Q: How does the starting design sit on its target, the DUF1059 domain-containing protein from Bradyrhizobium? The binder is a nanobody, and both chains are numbered straight through from their first residue.
Target sequence: MPSFDVRFIKTVCDDTGHEHRACQAAFKVDAVSLSSAAQLAEADFCRQKGVRDWTIFADSMELRTPPALPSAWGG
Starting nanobody sequence: QVQLQESGGGLVQPGGSLRLSCAASGDTSGISKVGWYRQSPGKQRELVATINRHGGKLHVYSVKGRFTISRENAKNAWYLQMNSLKPEDTGVYYCHADLDDDSESWGQGTQVTVSS

Co-folded model of the target and the binder:
Amino acid sequence: MPSFDVRFIKTVCDDTGHEHRACQAAFKVDAVSLSSAAQLAEADFCRQKGVRDWTIFADSMELRTPPALPSAWGG
Amino acid sequence: QVQLQESGGGLVQPGGSLRLSCAASGDTSGISKVGWYRQSPGKQRELVATINRHGGKLHVYSVKGRFTISRENAKNAWYLQMNSLKPEDTGVYYCHADLDDDSESWGQGTQVTVSS
């Protein structure tokens, strides 16, 4: 079953007013698709934060499959 | 019931930009999430980006920084801004809506071709 990396991100202002993206949580989930991985990660994030709506603690979610086996001899 | 109609597809050179639009009609009050999916030749339809009713956005890594999903406030329209297009972005792009009653709706698709 494919594994997916999922990150929950919040854009925050620091105490100088400068915006930056802060990772709120990261998960590895096993799922059959990107869509299923997103649903599972959302449920896990909500459980971890004790909320029913992930947008209370984040404003974006990023999904990626793990990279294919990297080339051993080059870039 | 909800009907979705995509527009904005076309032929573009590598490095170019397109903006896809998705217009919803019918009983749209129950839409919980709208997304864009794409189907490249010989591949399964895959998720590209979503935006939920609270404004939470999801993008897959392969389009991060290049594509941006957005919603027209006070309208039943959603957009996918596609910048820095690559030949591998070629495919049919579908608008998709999840509804509160666990039903879903799909658009008919719009072709995007990135080729020199």

A: In the model, it leans on the target mainly through CDR2 and the framework just after it. Binder K57, H59 and Y61 form backbone hydrogen bonds with the target strand running from D59 to R64. Between them, L58 packs against target M61 and L63. At the tip of CDR2, H54 rests on target D53 and T55, while N52 and G56 touch the target only lightly. Framework residues L47 and V60 cover target L34, Y37 hydrogen-bonds to target S35, and K64 makes a salt bridge with target E62, though target R7 and R21 place like charge nearby. The structures are computed, and each outcome reflects how a prediction model scores that variant's interface, not a laboratory measurement.

Q: The first trial makes two changes in CDR2: G to R at position 56 and H to R at position 59. How does the pair fare?

A: It underperforms the baseline in silico, so the starting design stays. G56 lies lightly against target W54, T55 and D59, and H59 pairs through its backbone with target M61 and L63. The model offers no reliable placement for either arginine. One possible reason is size: a long side chain replaces a glycine close to the target.

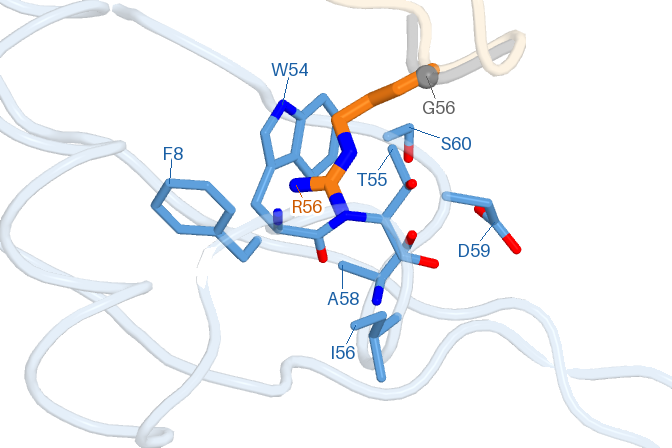
Close-up of G to R at position 56, laid onto the earlier design's pose, with the new side chain in orange, the old in gray and target residues including W54, T55 and D59 in blue. These views use one predicted model apiece and draw its polar contacts as dashes; only those that persist from model to model count as bonds in the text.

Q: What if H becomes R at position 54 while G becomes S at position 56?

A: The pair comes out behind in the prediction, and the baseline is unchanged. H54 packs on target D53 and T55, a contact that can't be confirmed for R54, and S56 is equally uncertain. Arginine could in principle attract the acidic D53, so charge alone doesn't explain the loss. The contacts leave the cause open.

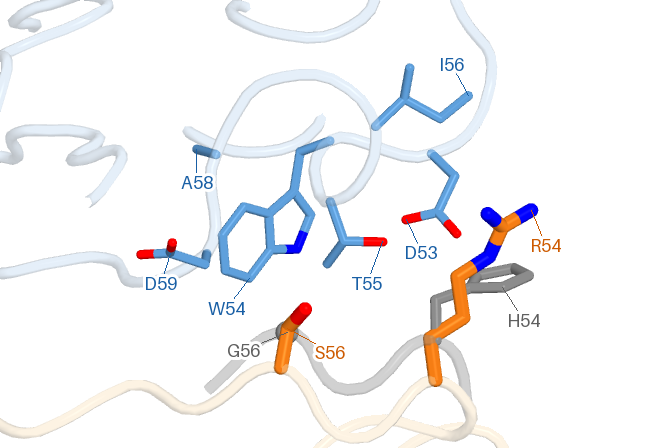
Close-up of H to R at position 54 and G to S at position 56, with target residues D53, W54, T55 and D59 among those drawn.

Q: The next trial pairs G to N at position 56 with L to F at position 58. What happens?

A: This variant scores below the baseline and is dropped. L58 had been packing on target M61 and L63, whereas F58 has no dependable position in the model, nor does N56. Phenylalanine is also hydrophobic, so the trouble may be its larger, flat ring, though the change at 56 could be equally responsible.

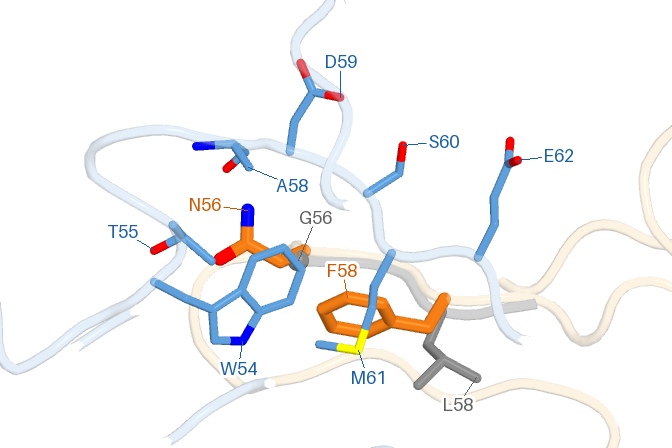
Close-up of L to F at position 58 and G to N at position 56, laid onto the earlier design's pose, near target W54, T55, D59, M61 and E62.

Q: And L to W at position 58, together with G to L at position 56?

A: The combination is predicted to be harmful, so the baseline holds. The starting leucine at 58 fills a space beside target M61 and L63, and glycine at 56 adds no bulk near target W54. Both replacements are larger, and the model can't settle either one. Crowding is a reasonable inference, but the trial doesn't say at which position.

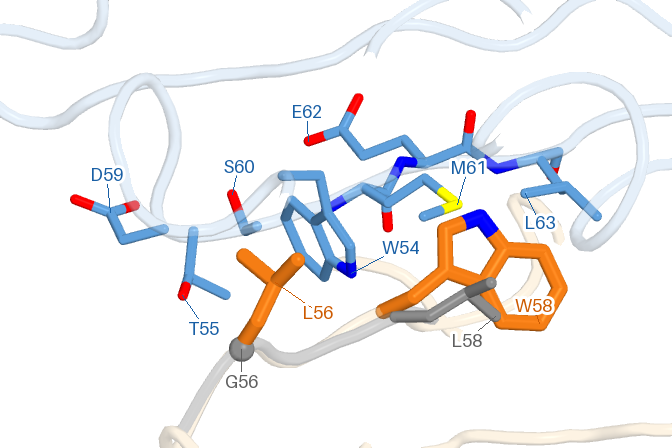
Close-up of L to W at position 58 and G to L at position 56, laid onto the earlier design's pose, with target W54, T55, M61 and L63 among those drawn.

Q: Now position 58 shrinks, L to G, while position 56 goes from G to E. Does that work?

A: It is expected to reduce affinity, and the baseline stays put. Glycine has no side chain with which to replace leucine's packing on target M61 and L63, which probably contributes to the loss. E56 may add to it, being an acid introduced near target D59. Neither new residue is placed with confidence.

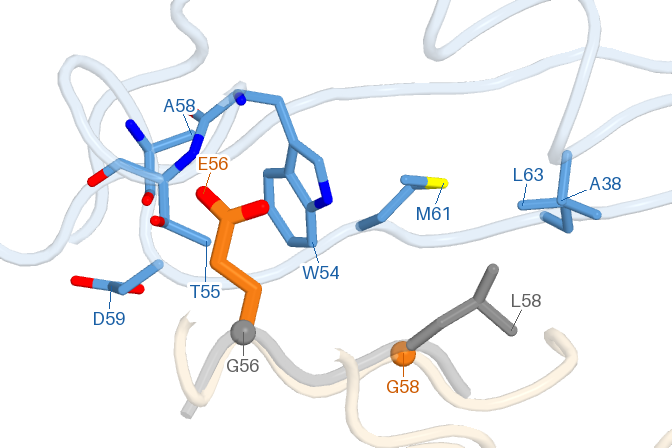
Close-up of L to G at position 58 and G to E at position 56, laid onto the earlier design's pose, with target A38, W54, D59, M61 and L63 among those drawn.

Q: What do N to L at position 52 and H to K at position 59 do together?

A: They score below the baseline, which is kept. N52 only grazes target W54 and T55, and H59 contributes backbone bonds to target M61 and L63. With no trustworthy pose for L52 or K59, the contacts don't show which change hurts or why.

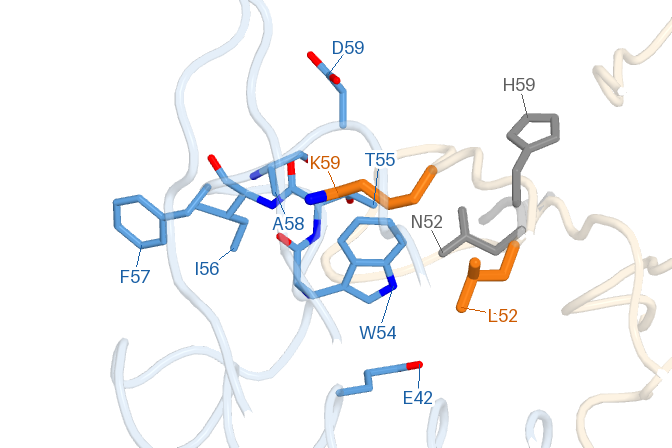
Close-up of H to K at position 59 and N to L at position 52, laid onto the earlier design's pose, with target E42, W54, T55 and D59 among those drawn.

Q: Position 54 goes from H to K, and position 59 from H to Y. What is the result?

A: The pair is predicted to be harmless: it scores about level with the baseline, so it isn't carried forward. K54 gains a salt bridge with target D53 and still packs on T55. Y59 keeps the backbone bonds to target M61 and L63. The new charge pairing suits an acidic neighbor, yet brings no predicted net gain here.

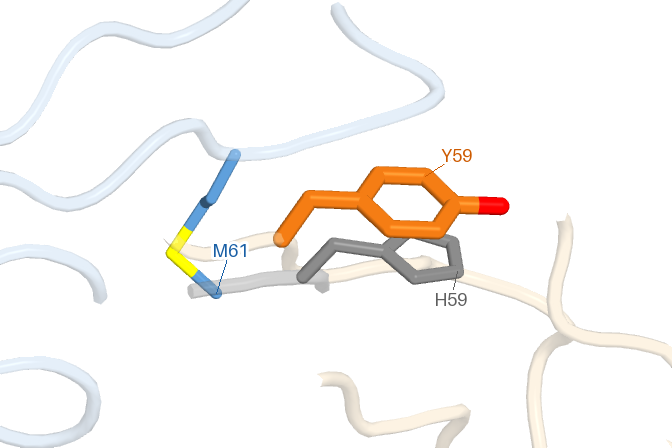
Close-up of H to Y at position 59, beside target M61.

Q: Next come N to R at position 52 and K to V at position 57. How do they do?

A: They underperform in silico, and the baseline remains. K57 starts with backbone bonds to target D59 and M61, while N52 makes only slight contact with W54 and T55. The model is unsure where R52 and V57 go. Arginine's bulk near W54 might be a problem, but the two changes can't be separated.

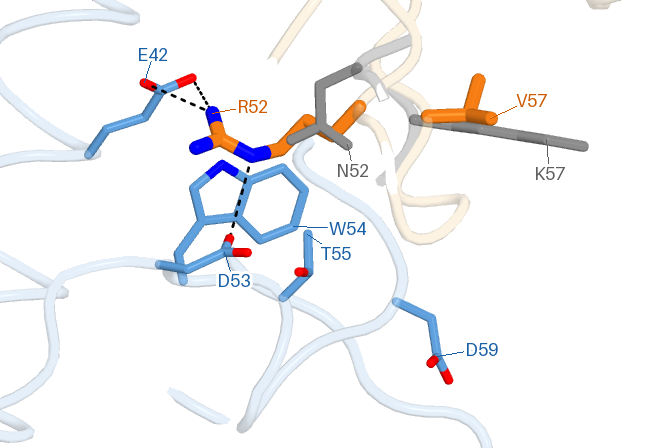
Close-up of K to V at position 57 and N to R at position 52, with target E42, D53, W54, T55 and D59 drawn.

Q: Two neighbors change in this trial: K to L at position 57 and L to I at position 58. Better or worse?

A: Better: the variant outperforms the baseline in silico, and both changes are carried forward. L57 keeps the backbone bonds to target D59 and M61 and adds packing on S60. I58 still covers M61 but trades L63 for A38, and the unchanged H59 now packs on target E62. Swapping a charged lysine for a hydrophobic leucine may help, though isoleucine could deserve part of the credit.

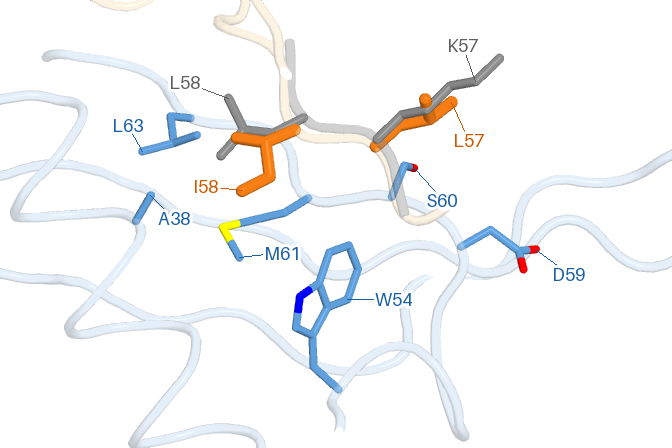
Close-up of K to L at position 57 and L to I at position 58, with target A38, W54, D59, S60, M61 and L63 drawn.

Q: With those two in place, K becomes H at position 33, in CDR1, and N becomes T at position 52. What follows?

A: The pair comes out ahead in the prediction and joins the baseline. K33 had no lasting contact, whereas H33 hydrogen-bonds to target E42 and packs on it. T52 now packs on target W54, and I58 also reaches E42. Y37 gives up its hydrogen bond to target S35 but packs there instead. A polar partner for E42 is a likely benefit, although the trial doesn't isolate it from T52.

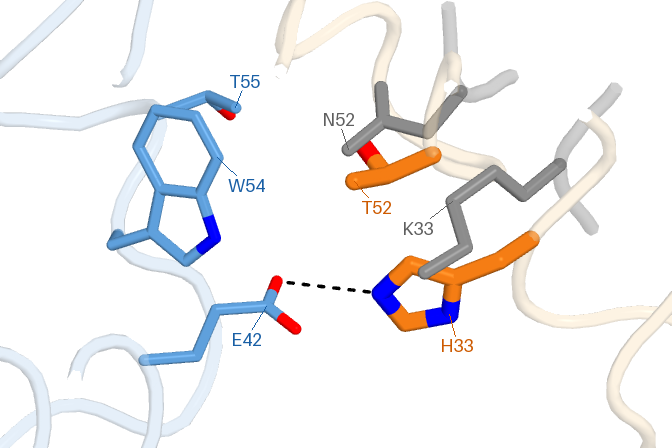
Close-up of N to T at position 52 and K to H at position 33, with target E42, W54 and T55 drawn.

Q: What about H to I at position 59 along with L to F at position 99, in CDR3?

A: This is predicted to be helpful, and both changes enter the baseline. I59 retains the backbone bonds to target M61 and L63 but loses the packing on E62 that H59 had. Neither L99 nor F99 holds a steady contact with the target. The listed contacts therefore don't explain the gain, and it can't be assigned to one change.

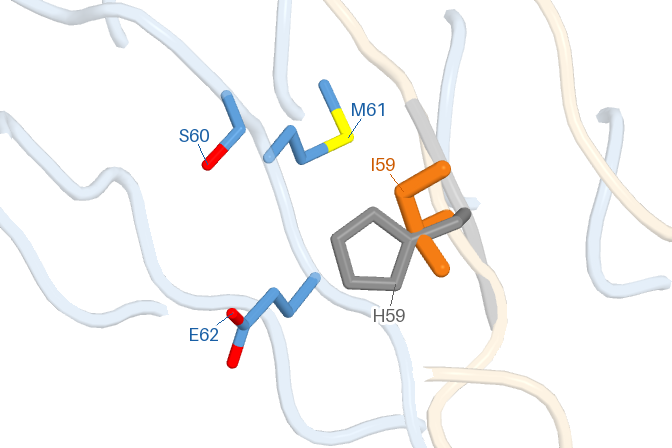
Close-up of H to I at position 59, with target S60, M61 and E62 drawn.

Q: Now H to Y at position 33 and L to K at position 57. Where does that land?

A: Far below the baseline in the prediction, so neither change is kept. Surprisingly, the contacts look intact: Y33 still hydrogen-bonds to target E42 and packs on it, and K57 keeps its backbone bonds to D59 and M61 and its packing on S60. They don't account for so large a drop. Restoring a charge at 57 may be part of it, but that is only an inference.

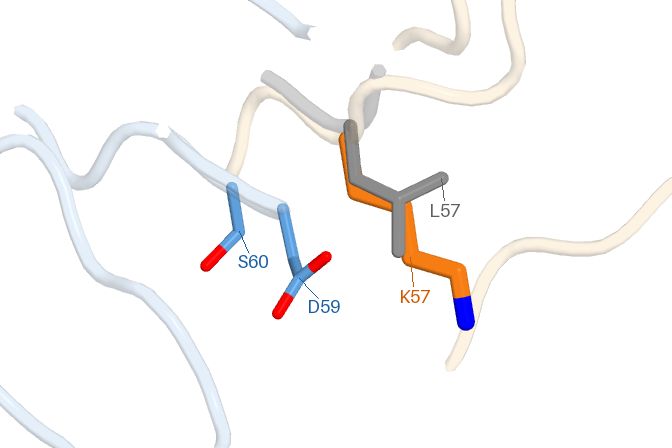
Close-up of L to K at position 57, with target D59 and S60 drawn.

Q: How does the baseline respond to H to K at position 54 with I to T at position 58?

A: Very poorly: the pair is expected to reduce affinity by a wide margin, and is rejected. I58 had been packing on target E42, W54 and M61, and H54 on D53 and T55. The model commits to no position for either replacement. Threonine is smaller and more polar than isoleucine, which may weaken this hydrophobic contact.

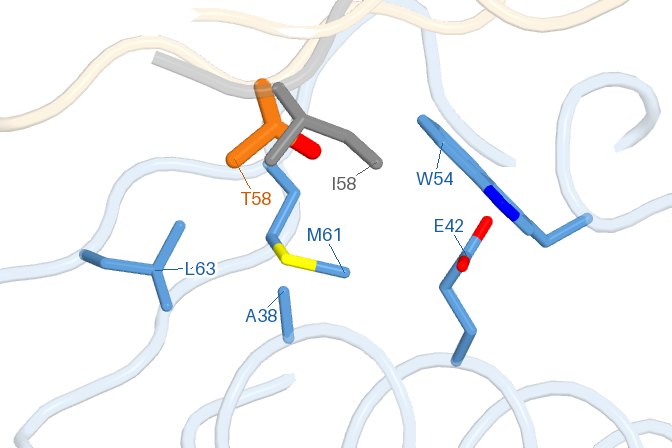
Close-up of I to T at position 58, laid onto the earlier design's pose, with target A38, E42, W54, M61 and L63 drawn.

Q: Then T to V at position 52 and G to D at position 56?

A: They are predicted to be strongly harmful, so the baseline stands. T52 packs on target W54, and V52, though similar in size, has no clear placement. D56 is just as unclear. An added acid near target D59 could be repelled, but the change at 52 may matter too.

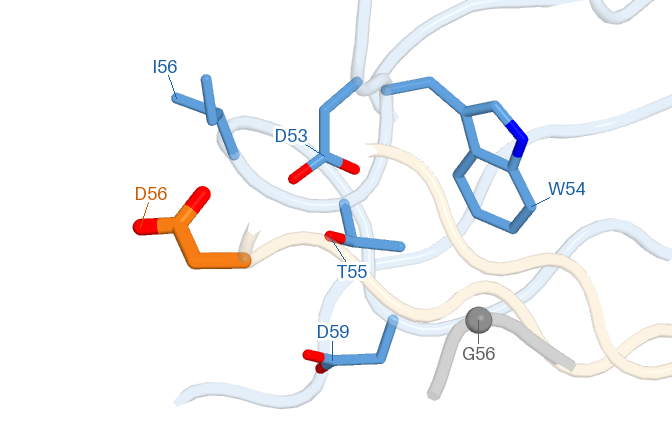
Close-up of G to D at position 56, laid onto the earlier design's pose, with target D53, W54, T55 and D59 among those drawn.

Q: A gentler-looking pair is L to M at position 57 with I to V at position 58. Does it hold up?

A: No, it comes out behind, and the baseline keeps L57 and I58. M57 preserves the backbone bonds to target D59 and M61 but loses the packing on S60. V58 still touches M61 but no longer E42 or W54. Valine's smaller side chain plausibly explains the lost reach at 58.

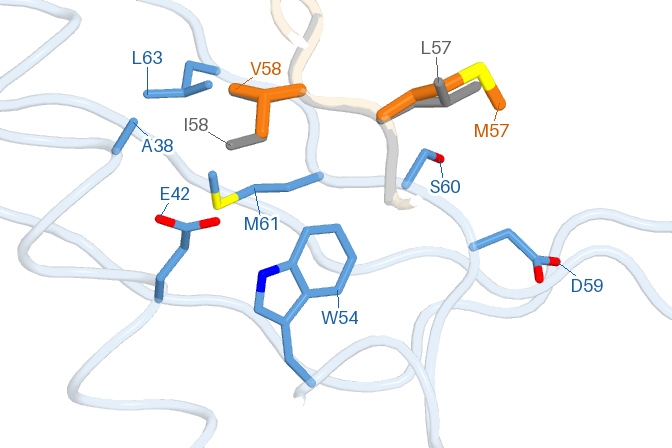
Close-up of I to V at position 58 and L to M at position 57, with target E42, W54, D59, S60 and M61 among those drawn.

Q: What if T becomes F at position 52 while H becomes K at position 54?

A: The variant falls far short of the baseline in silico and is set aside. F52 still packs on target W54, and K54 forms a salt bridge with target D53 but loses T55. K64 regains its salt bridge with target E62. Against that, H33 loses both contacts with target E42, and Y37 no longer packs on S35. The larger phenylalanine may disturb its surroundings, though K54 changed as well.

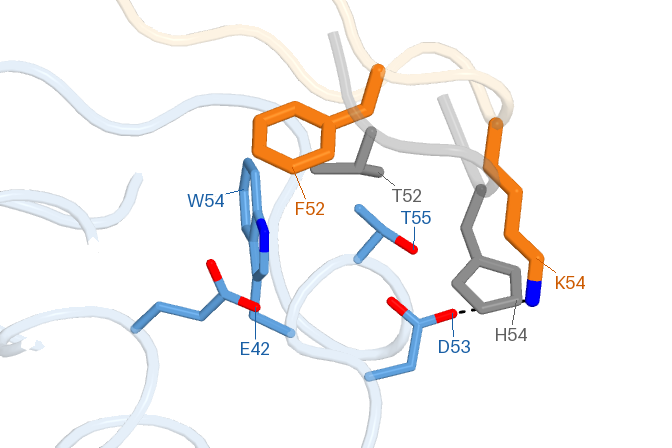
Close-up of T to F at position 52 and H to K at position 54, with target E42, D53, W54 and T55 drawn.

Q: And G to M at position 56 together with L to M at position 57?

A: That scores far below the baseline, which is unchanged. L57 has backbone bonds to target D59 and M61 and packs on S60, and neither methionine has a dependable pose to compare with it. Bulk at 56 is a plausible cost, but M57 could share the blame.

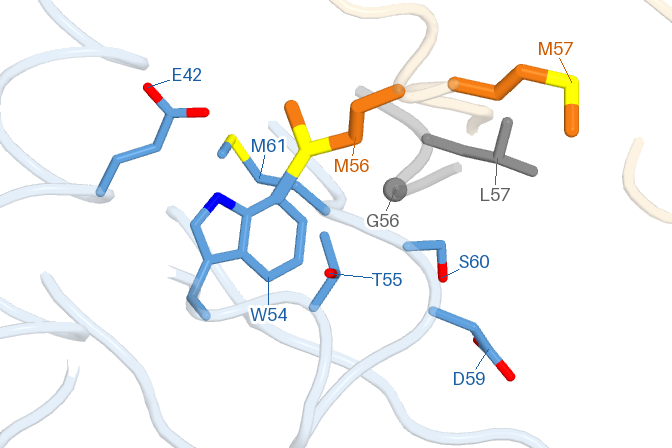
Close-up of L to M at position 57 and G to M at position 56, with target W54, T55, D59, S60 and M61 among those drawn.

Q: Which design is best overall?

A: The baseline set by I59 and F99, which also carries H33, T52, L57 and I58. It is predicted to be far better than the starting design, with moderate confidence in its interface.
Best design sequence: QVQLQESGGGLVQPGGSLRLSCAASGDTSGISHVGWYRQSPGKQRELVATITRHGGLIIVYSVKGRFTISRENAKNAWYLQMNSLKPEDTGVYYCHADFDDDSESWGQGTQVTVSS

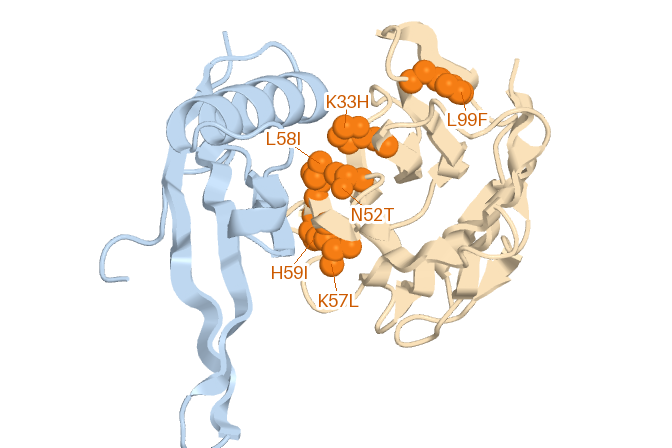
The whole final complex, with the target in pale blue, the binder in pale orange and the side chains that differ from the start as orange spheres.

Q: So what does this target want from a binder?

A: The predictions favor a CDR2 that pairs along the target strand from D59 to L63, with medium-sized hydrophobic side chains. At 58, isoleucine is favored beside target M61, W54 and E42; every aromatic, smaller or more polar replacement tried there came in a losing pair. At 57, leucine is favored over lysine, valine and methionine. At 59, isoleucine belongs to a winning pair, tyrosine to a neutral one, and lysine and arginine to losing ones.

Around the strand, the predictions favor threonine at 52 against target W54, and histidine at 33 as a polar partner for target E42. They also favor keeping glycine at 56, since every side chain tried there was in a losing pair. Histidine at 54 is best left alone: lysine can reach target D53, but it never improved the score. The framework contacts from L47 and V60 to target L34, and from Y61 to L63 and R64, persist in the best design and seem worth preserving, though they were never varied.

Because the changes came in pairs, these are preferences rather than proven single effects. Keeping the contacts isn't enough either: Y33 with K57 kept theirs and still scored far worse.